The target is a cytidine deaminase from Pseudomonadota, an enzyme that converts cytidine to uridine. The site combines a helical stretch near its N-terminus with a loop and strand near its C-terminus, and the binder is an antibody Fv.

Target sequence: MPNSAPQTSERSLSEHDLVAAVKEAQKQAYAPYSNFPVGAVIRTASGQIFSGCNVENASYPEGTCAEAGAIANMVMHGGRDIAEIYVIGNGDGLVSPCGGCRQRIREFSNPNTTIHICGPEGVRKVITISELLPYSFGPEHLIPKQAG

Starting Fv: VH: EVQLQQSGPELVQPGASVKISCKTSGYNFNTAFIHWVKQSHGKSLEWIGGIWLSDGSKSYKQSFKDKATLTVDKSSSTAYMELNSLTSEDSAVYYCATSELLYWGQGTLVTVSA VL: DILLTQSPAILSVSPGERVSFSCRASQSVLTRLHWFQQRINGSPRLLIEYASQSLSGIPSRFSGSGSGTDFTLTINSVESEDIADYYCQQSVEMPRTFGSGTKLEIK

All structures here are computed, and each verdict rests on a predicted interface score, not a measured affinity. Residues are numbered sequentially along each chain, and each trial is compared with the best design so far, the incumbent.

## Trial 1: heavy-chain 55, light-chain 30

The substitutions are heavy-chain Asp55 to Leu and light-chain Leu30 to Ala. Asp55 forms a salt bridge with target Lys23, while Leu30 rests against target Val126 and Thr128.

The pair scores far below the incumbent, and the model cannot place the antibody reliably. Losing either the charge pair or the hydrophobic contact could be responsible.

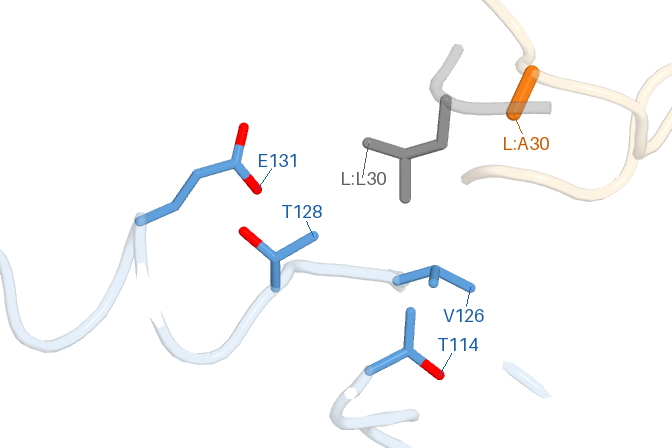
Light-chain Leu30 to Ala, with the old side chain in gray, the new one in orange, and target residues including Val126 and Thr128 in blue. These views use one predicted model apiece and draw its polar contacts as dashes; the text follows the consensus of the predictions, so the two can differ.

## Trial 2: heavy-chain 57 and 59

Heavy-chain Ser57 to Met comes with heavy-chain Ser59 to Met. The serines touch target Pro120 and Glu121, respectively.

This is predicted to weaken binding. The methionines reach the same partners and gain no others, so their extra bulk may be a burden beside this target loop.

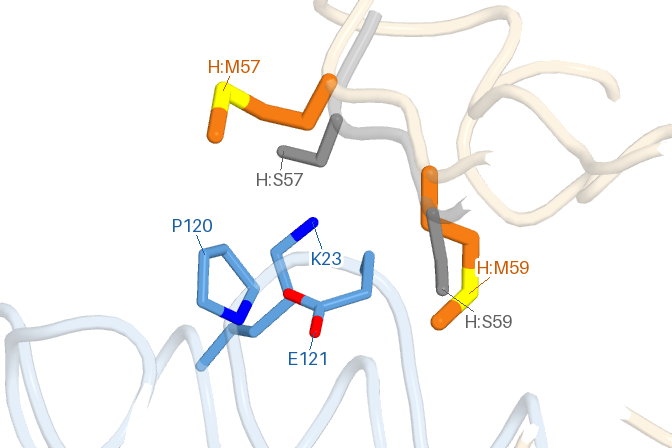
Heavy-chain Ser57 to Met and Ser59 to Met, with target Lys23, Pro120 and Glu121.

## Trial 3: light-chain 92 and 94

Here the light chain takes Val92 to Phe and Met94 to Asp. Val92 lies against target Val126 and hydrogen-bonds to it backbone to backbone, and Met94 makes a similar bond with target Arg124.

The variant is far inferior by the score, with no dependable binding pose. A rigid ring or a new charge might disturb this close backbone pairing.

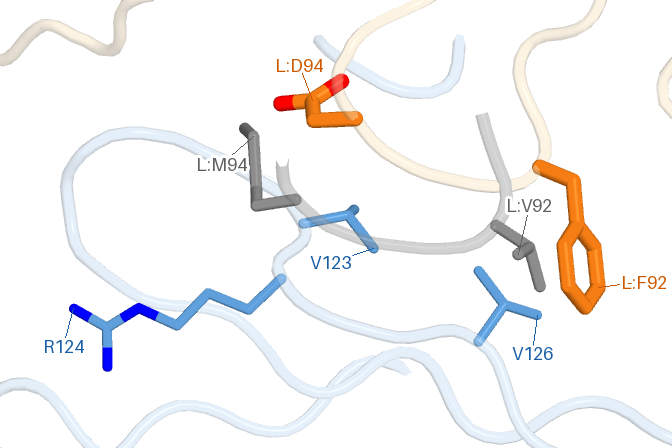
Light-chain Val92 to Phe and Met94 to Asp, with target Val123, Arg124 and Val126.

## Trial 4: heavy-chain 57, light-chain 32

This trial combines heavy-chain Ser57 to Pro with light-chain Arg32 to Lys. Ser57 touches target Pro120, and Arg32 both salt-bridges target Glu15 and leans on Val126.

The combination is predicted to be harmful. Pro57 keeps its contact, but Lys32 trades both partners for a hydrogen bond to target His116. New contacts from heavy-chain Ser99 and Leu102 to target Arg11 do not compensate. Lysine may be unable to span arginine's two partners, though proline could also strain its loop.

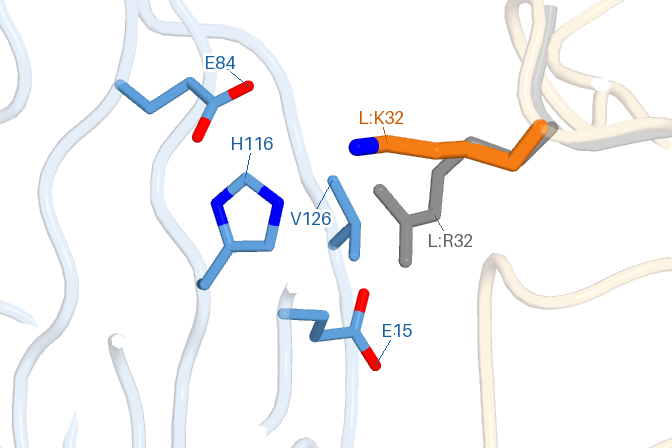
Light-chain Arg32 to Lys, with target Glu15, His116 and Val126.

## Trial 5: heavy-chain 52, light-chain 50

Two aromatics change: heavy-chain Trp52 to Leu and light-chain Tyr50 to Leu. Trp52 covers target His16, Val19 and Glu121 and hydrogen-bonds to the backbone of Pro120 and Glu121. Tyr50 only grazes target Glu15.

The score is about unchanged, and the incumbent stays. Leu52 merely brushes target Lys23, and Leu50 has no lasting contact. New hydrogen bonds from heavy-chain Thr31 and Ser99 to target Asp17 and His16, respectively, may offset the loss.

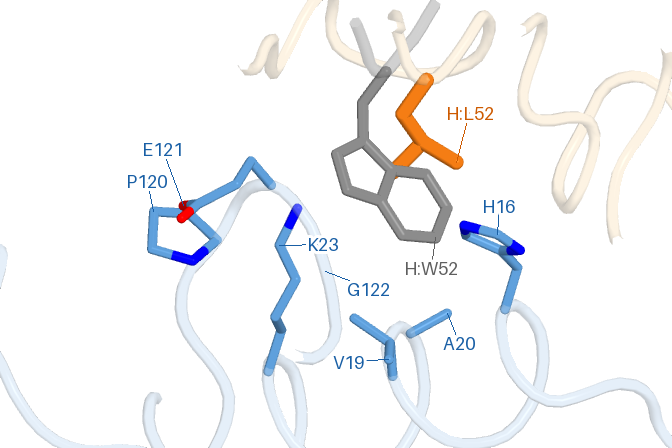
Heavy-chain Trp52 to Leu, with target His16, Val19, Lys23, Pro120 and Glu121.

## Trial 6: heavy-chain 102, light-chain 94

Heavy-chain Leu102 to Asp is paired with light-chain Met94 to Ser. Leu102 has no regular target partner, while Met94 bonds to the backbone of target Arg124.

The pair is predicted to strengthen binding, and both substitutions carry forward. Ser94 keeps the backbone bond and now nestles against Arg124, perhaps because a small, neutral residue fits more closely. Asp102 stays off the target, and light-chain Arg96 loses its salt bridge to target Glu15, so the contacts explain the gain only partly.

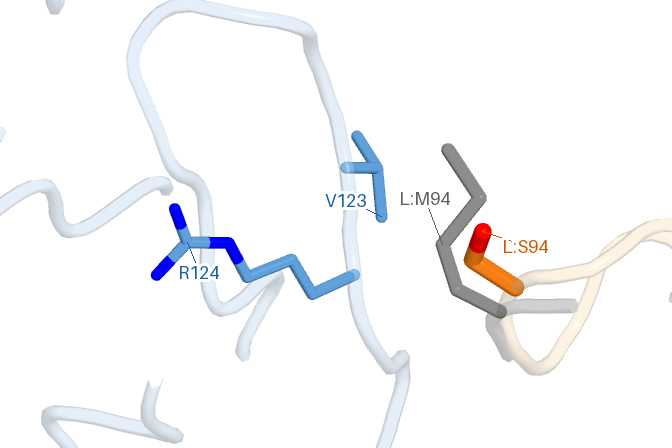
Light-chain Met94 to Ser, with target Val123 and Arg124.

## Trial 7: heavy-chain 59, light-chain 91

The substitutions are heavy-chain Ser59 to Val and light-chain Ser91 to Ala. Ser59 sits against target Glu121, and Ser91 skims target Val126.

This design scores below the incumbent. Val59 still meets Glu121, Ala91 loses its faint contact, and heavy-chain Glu100 gains a hydrogen bond to target Ser14. A branched, nonpolar group may sit poorly beside Glu121.

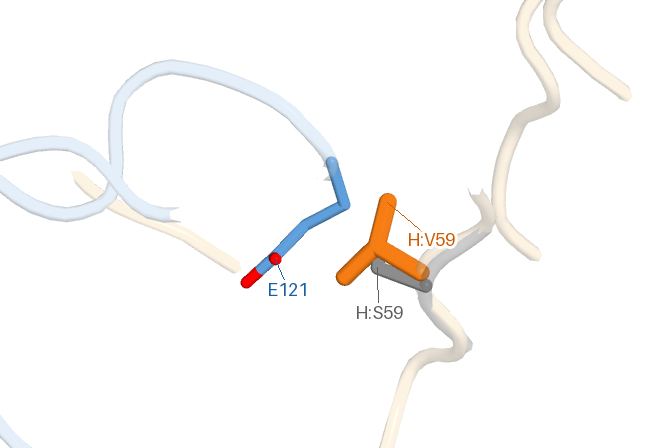
Heavy-chain Ser59 to Val, with target Glu121.

## Trial 8: heavy-chain 99, light-chain 30

Heavy-chain Ser99 to Thr accompanies light-chain Leu30 to Gly. Ser99 contacts target His16, and Leu30 covers target Val126 and Thr128.

Predicted binding diminishes sharply, and no trustworthy pose emerges. As in trial 1, position 30 is stripped back, suggesting that it needs a substantial side chain. Threonine's branch might also crowd His16.

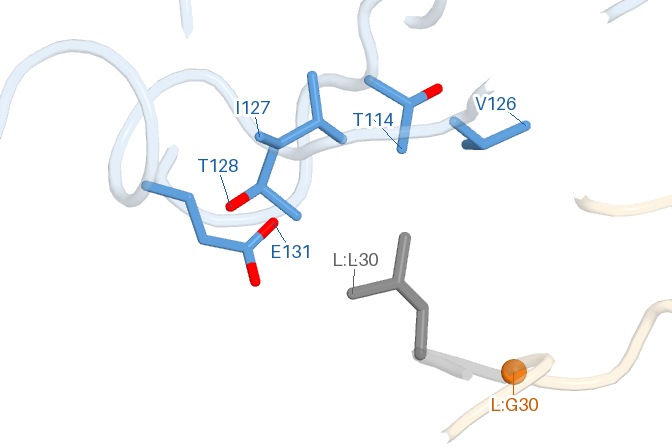
Light-chain Leu30 to Gly, with target Val126, Thr128 and Glu131.

## Trial 9: heavy-chain 57 and 59

The heavy chain takes Ser57 to Asp and Ser59 to Gly. These serines contact target Pro120 and Glu121, respectively.

The result is superior by the score and becomes the incumbent. Asp57 retains Pro120 and adds a salt bridge to target Lys23, while Gly59 hardly reaches Glu121. A second carboxylate for the lysine and more room for the glutamate are both plausible benefits.

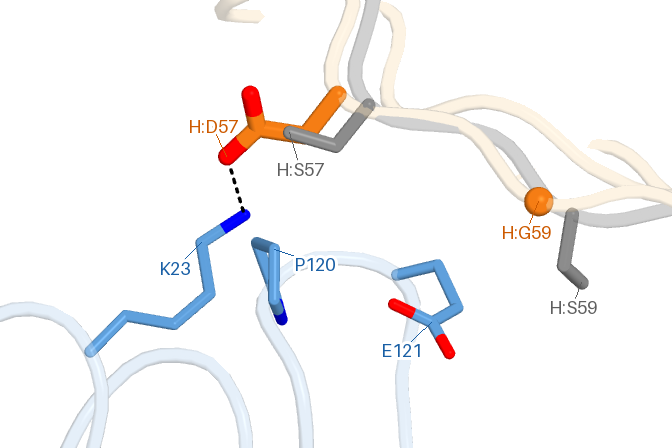
Heavy-chain Ser57 to Asp and Ser59 to Gly, with target Lys23, Pro120 and Glu121.

## Trial 10: heavy-chain 99, light-chain 29

This trial joins heavy-chain Ser99 to Asn with light-chain Val29 to Leu. Ser99 rests on target His16, and Val29 makes no consistent target contact.

Together they are predicted to boost binding, and both are kept. Asn99 adds a hydrogen bond to His16 while staying against it, although heavy-chain Phe33 loses touch with that histidine. The amide is the likelier contributor, but Leu29, still off the target, could help shape its loop.

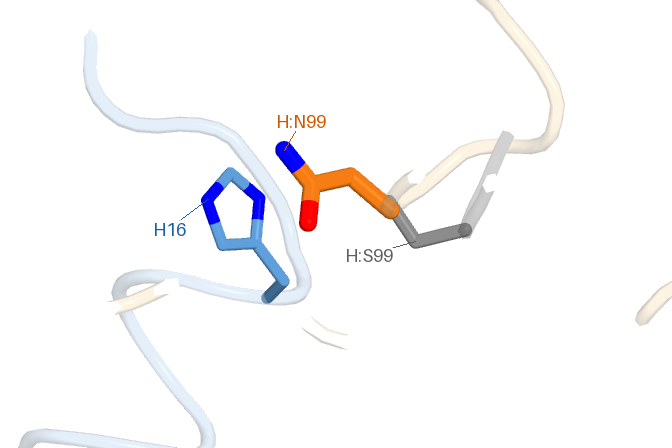
Heavy-chain Ser99 to Asn, with target His16.

## Trial 11: heavy-chain 99, light-chain 56

Heavy-chain Asn99 to Asp is tested with light-chain Ser56 to Ala. Asn99 hydrogen-bonds to target His16, while Ser56 just brushes target Gln7.

The variant is inferior by the score. Ala56 loses its contact, and Asp99 touches His16 without the hydrogen bond. In the heavy chain, Glu100 loses its bond to the His16 backbone, Trp52 leaves target Lys23, and Phe33 shifts from target Glu121 to His16. A neutral amide seems to suit this spot better than another acid beside Glu100.

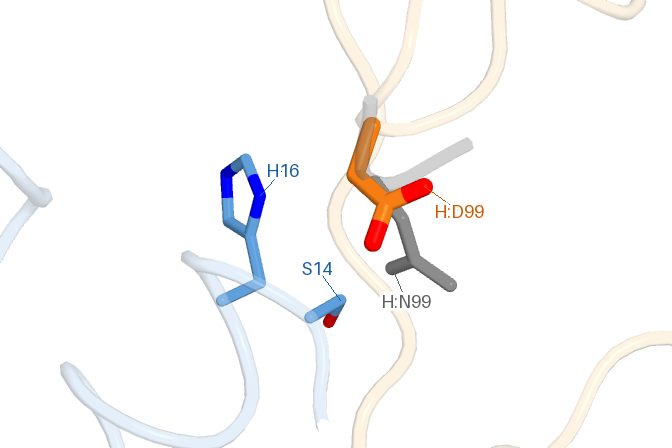
Heavy-chain Asn99 to Asp, with target Ser14 and His16.

## Trial 12: heavy-chain 59, light-chain 94

The substitutions are heavy-chain Gly59 to Arg and light-chain Ser94 to Ala. Gly59 scarcely meets target Glu121, and Ser94 lies against target Arg124 with a backbone hydrogen bond.

This is predicted to be very harmful. Ala94 preserves both contacts, which points toward Arg59. It forms salt bridges with target Asp92 and Glu121 but also approaches the positive target Arg124. Repulsion and bulk probably outweigh the new charge pairs.

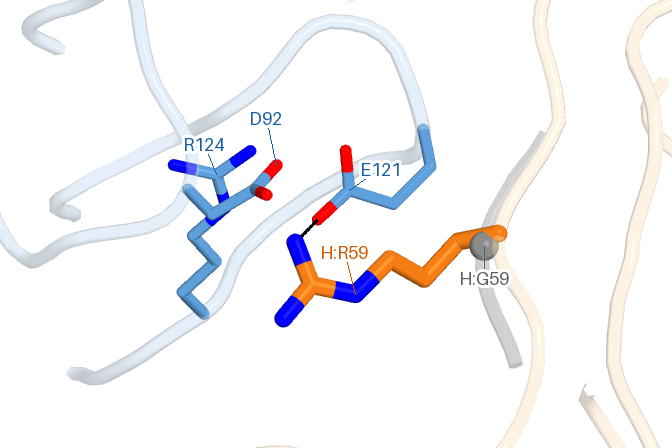
Heavy-chain Gly59 to Arg, with target Asp92, Glu121 and Arg124.

## Trial 13: heavy-chain 57, light-chain 30

Heavy-chain Asp57 to Leu comes with light-chain Leu30 to Ser. Asp57 pairs with target Lys23 and touches Pro120, while Leu30 contacts target Thr128.

The design scores far below the incumbent. Leu57 only skims its partners, Ser30 has none, and heavy-chain Glu100 loses a hydrogen bond to target His16. As in trial 1, a salt bridge and a packing contact disappear together, so blame cannot be divided.

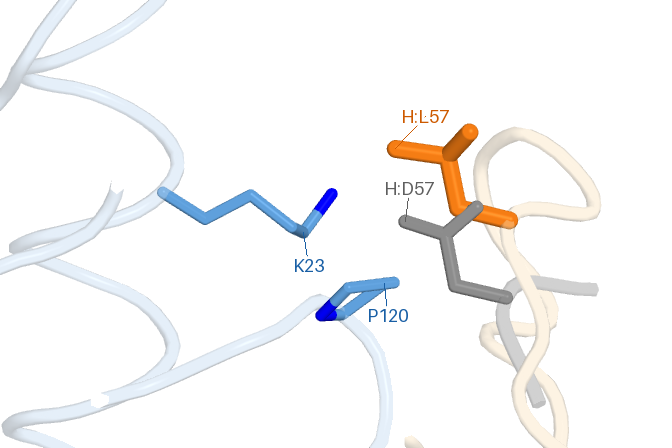
Heavy-chain Asp57 to Leu, with target Lys23 and Pro120.

## Trial 14: light-chain 30 and 92

The light chain takes Leu30 to Tyr and Val92 to Lys. Leu30 touches target Thr128, and Val92 has its packing and backbone bond with target Val126.

The pair is predicted to be harmless but no better, so the incumbent stands. Tyr30 spreads across target Val126, Ile127, Thr128 and Glu131, hydrogen-bonding to Glu131 and the Thr128 backbone. Lys92 keeps the backbone bond but loses the packing and sits near the like-charged target Lys125. Elsewhere, heavy-chain Lys65 pairs with target Asp92, and light-chain Glu93 settles against Lys125. Gains and costs may cancel.

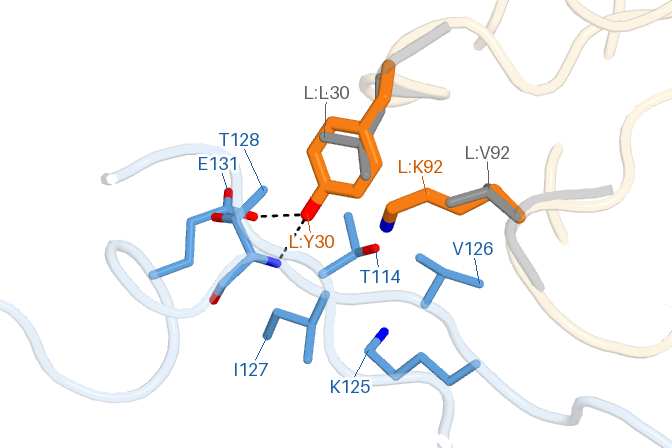
Light-chain Leu30 to Tyr and Val92 to Lys, with target Lys125, Val126, Thr128 and Glu131.

## Trial 15: heavy-chain 59, light-chain 92

Here heavy-chain Gly59 to His joins light-chain Val92 to Trp. Gly59 lies at the fringe of target Glu121, and Val92 touches and backbone-bonds to target Val126.

Binding is predicted to weaken greatly. His59 presses on Glu121, Trp92 touches Val126 without the backbone bond, and heavy-chain Glu100 loses a hydrogen bond to target His16. Either ring may hold the surfaces apart, consistent with the earlier bulky residues at 59 and phenylalanine at 92.

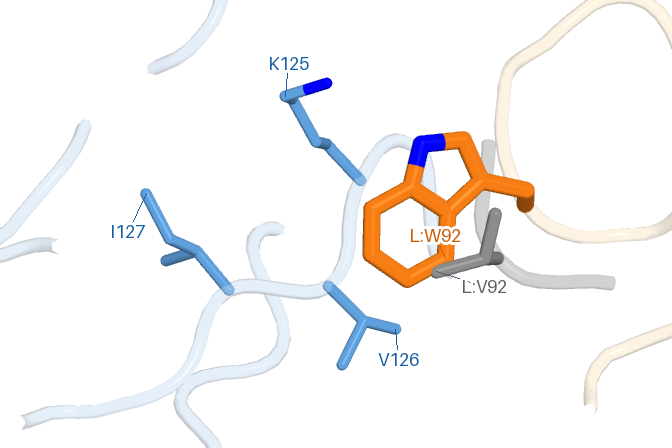
Light-chain Val92 to Trp, with target Lys125, Val126 and Ile127.

## Trial 16: light-chain 56 and 94

Light-chain Ser56 to Arg is combined with light-chain Ser94 to Ala. Ser56 grazes target Gln7, and Ser94 lies against target Arg124, bonded to its backbone.

The variant scores level with the incumbent, which remains. Arg56 finds no stable partner, and Ala94 keeps both contacts. The serine hydroxyl thus looks dispensable, further implicating heavy-chain Arg59 in trial 12.

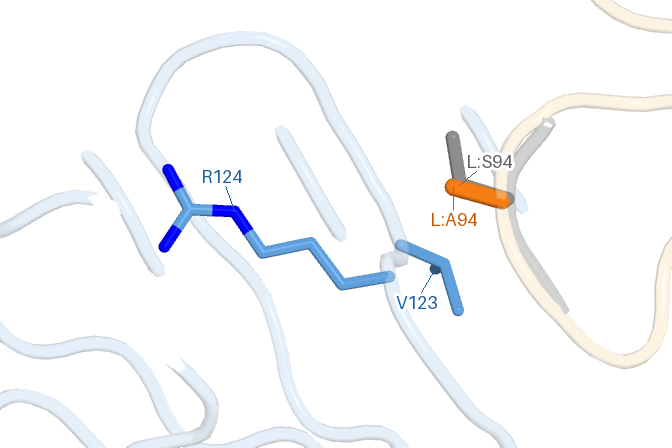
Light-chain Ser94 to Ala, with target Val123 and Arg124.

## The best design

The best design comes from trial 10. It carries heavy-chain Asp57, Gly59, Asn99 and Asp102 with light-chain Leu29 and Ser94, scores far above the start, and has a confidently predicted interface.

Final Fv: VH: EVQLQQSGPELVQPGASVKISCKTSGYNFNTAFIHWVKQSHGKSLEWIGGIWLSDGDKGYKQSFKDKATLTVDKSSSTAYMELNSLTSEDSAVYYCATNELDYWGQGTLVTVSA VL: DILLTQSPAILSVSPGERVSFSCRASQSLLTRLHWFQQRINGSPRLLIEYASQSLSGIPSRFSGSGSGTDFTLTINSVESEDIADYYCQQSVESPRTFGSGTKLEIK

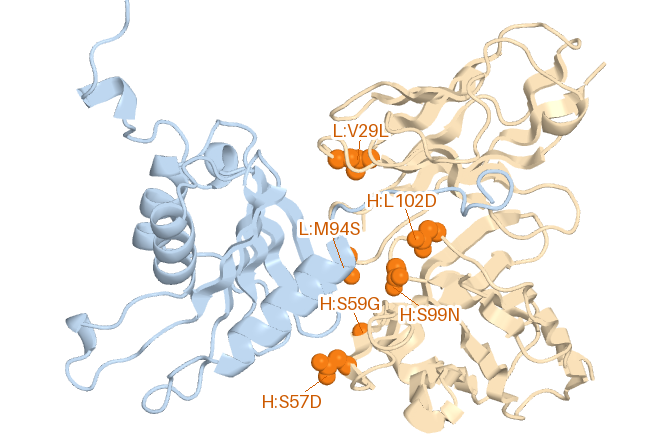
The whole final complex, with the target in pale blue, the binder in pale orange, and side chains that differ from the start as orange spheres.

## What this target wants

Because the substitutions come in pairs, preferences at single positions are inferences. On the heavy chain, the predictions favor aspartates at 55 and 57 facing target Lys23, glycine at 59 beside target Glu121, and Asn99 with Glu100 hydrogen-bonding to target His16. Trp52 covers the target helix broadly, although one leucine variant holds its score.

On the light chain, they favor preserving the backbone bonds from 92 and 94 to target Val126 and Arg124, with valine at 92 and a small, neutral residue at 94. Position 30 appears to need a large side chain such as leucine or tyrosine. Arg32 and Glu93 supply charge partners for target Glu15 and Lys125.

The predictions disfavor nonpolar replacements at heavy-chain 55 and 57, anything larger than serine at 59, and aspartate or possibly threonine at 99. On the light chain, they argue against shrinking 30, swapping Arg32 for lysine, putting an aromatic ring at 92, and possibly placing an acid at 94.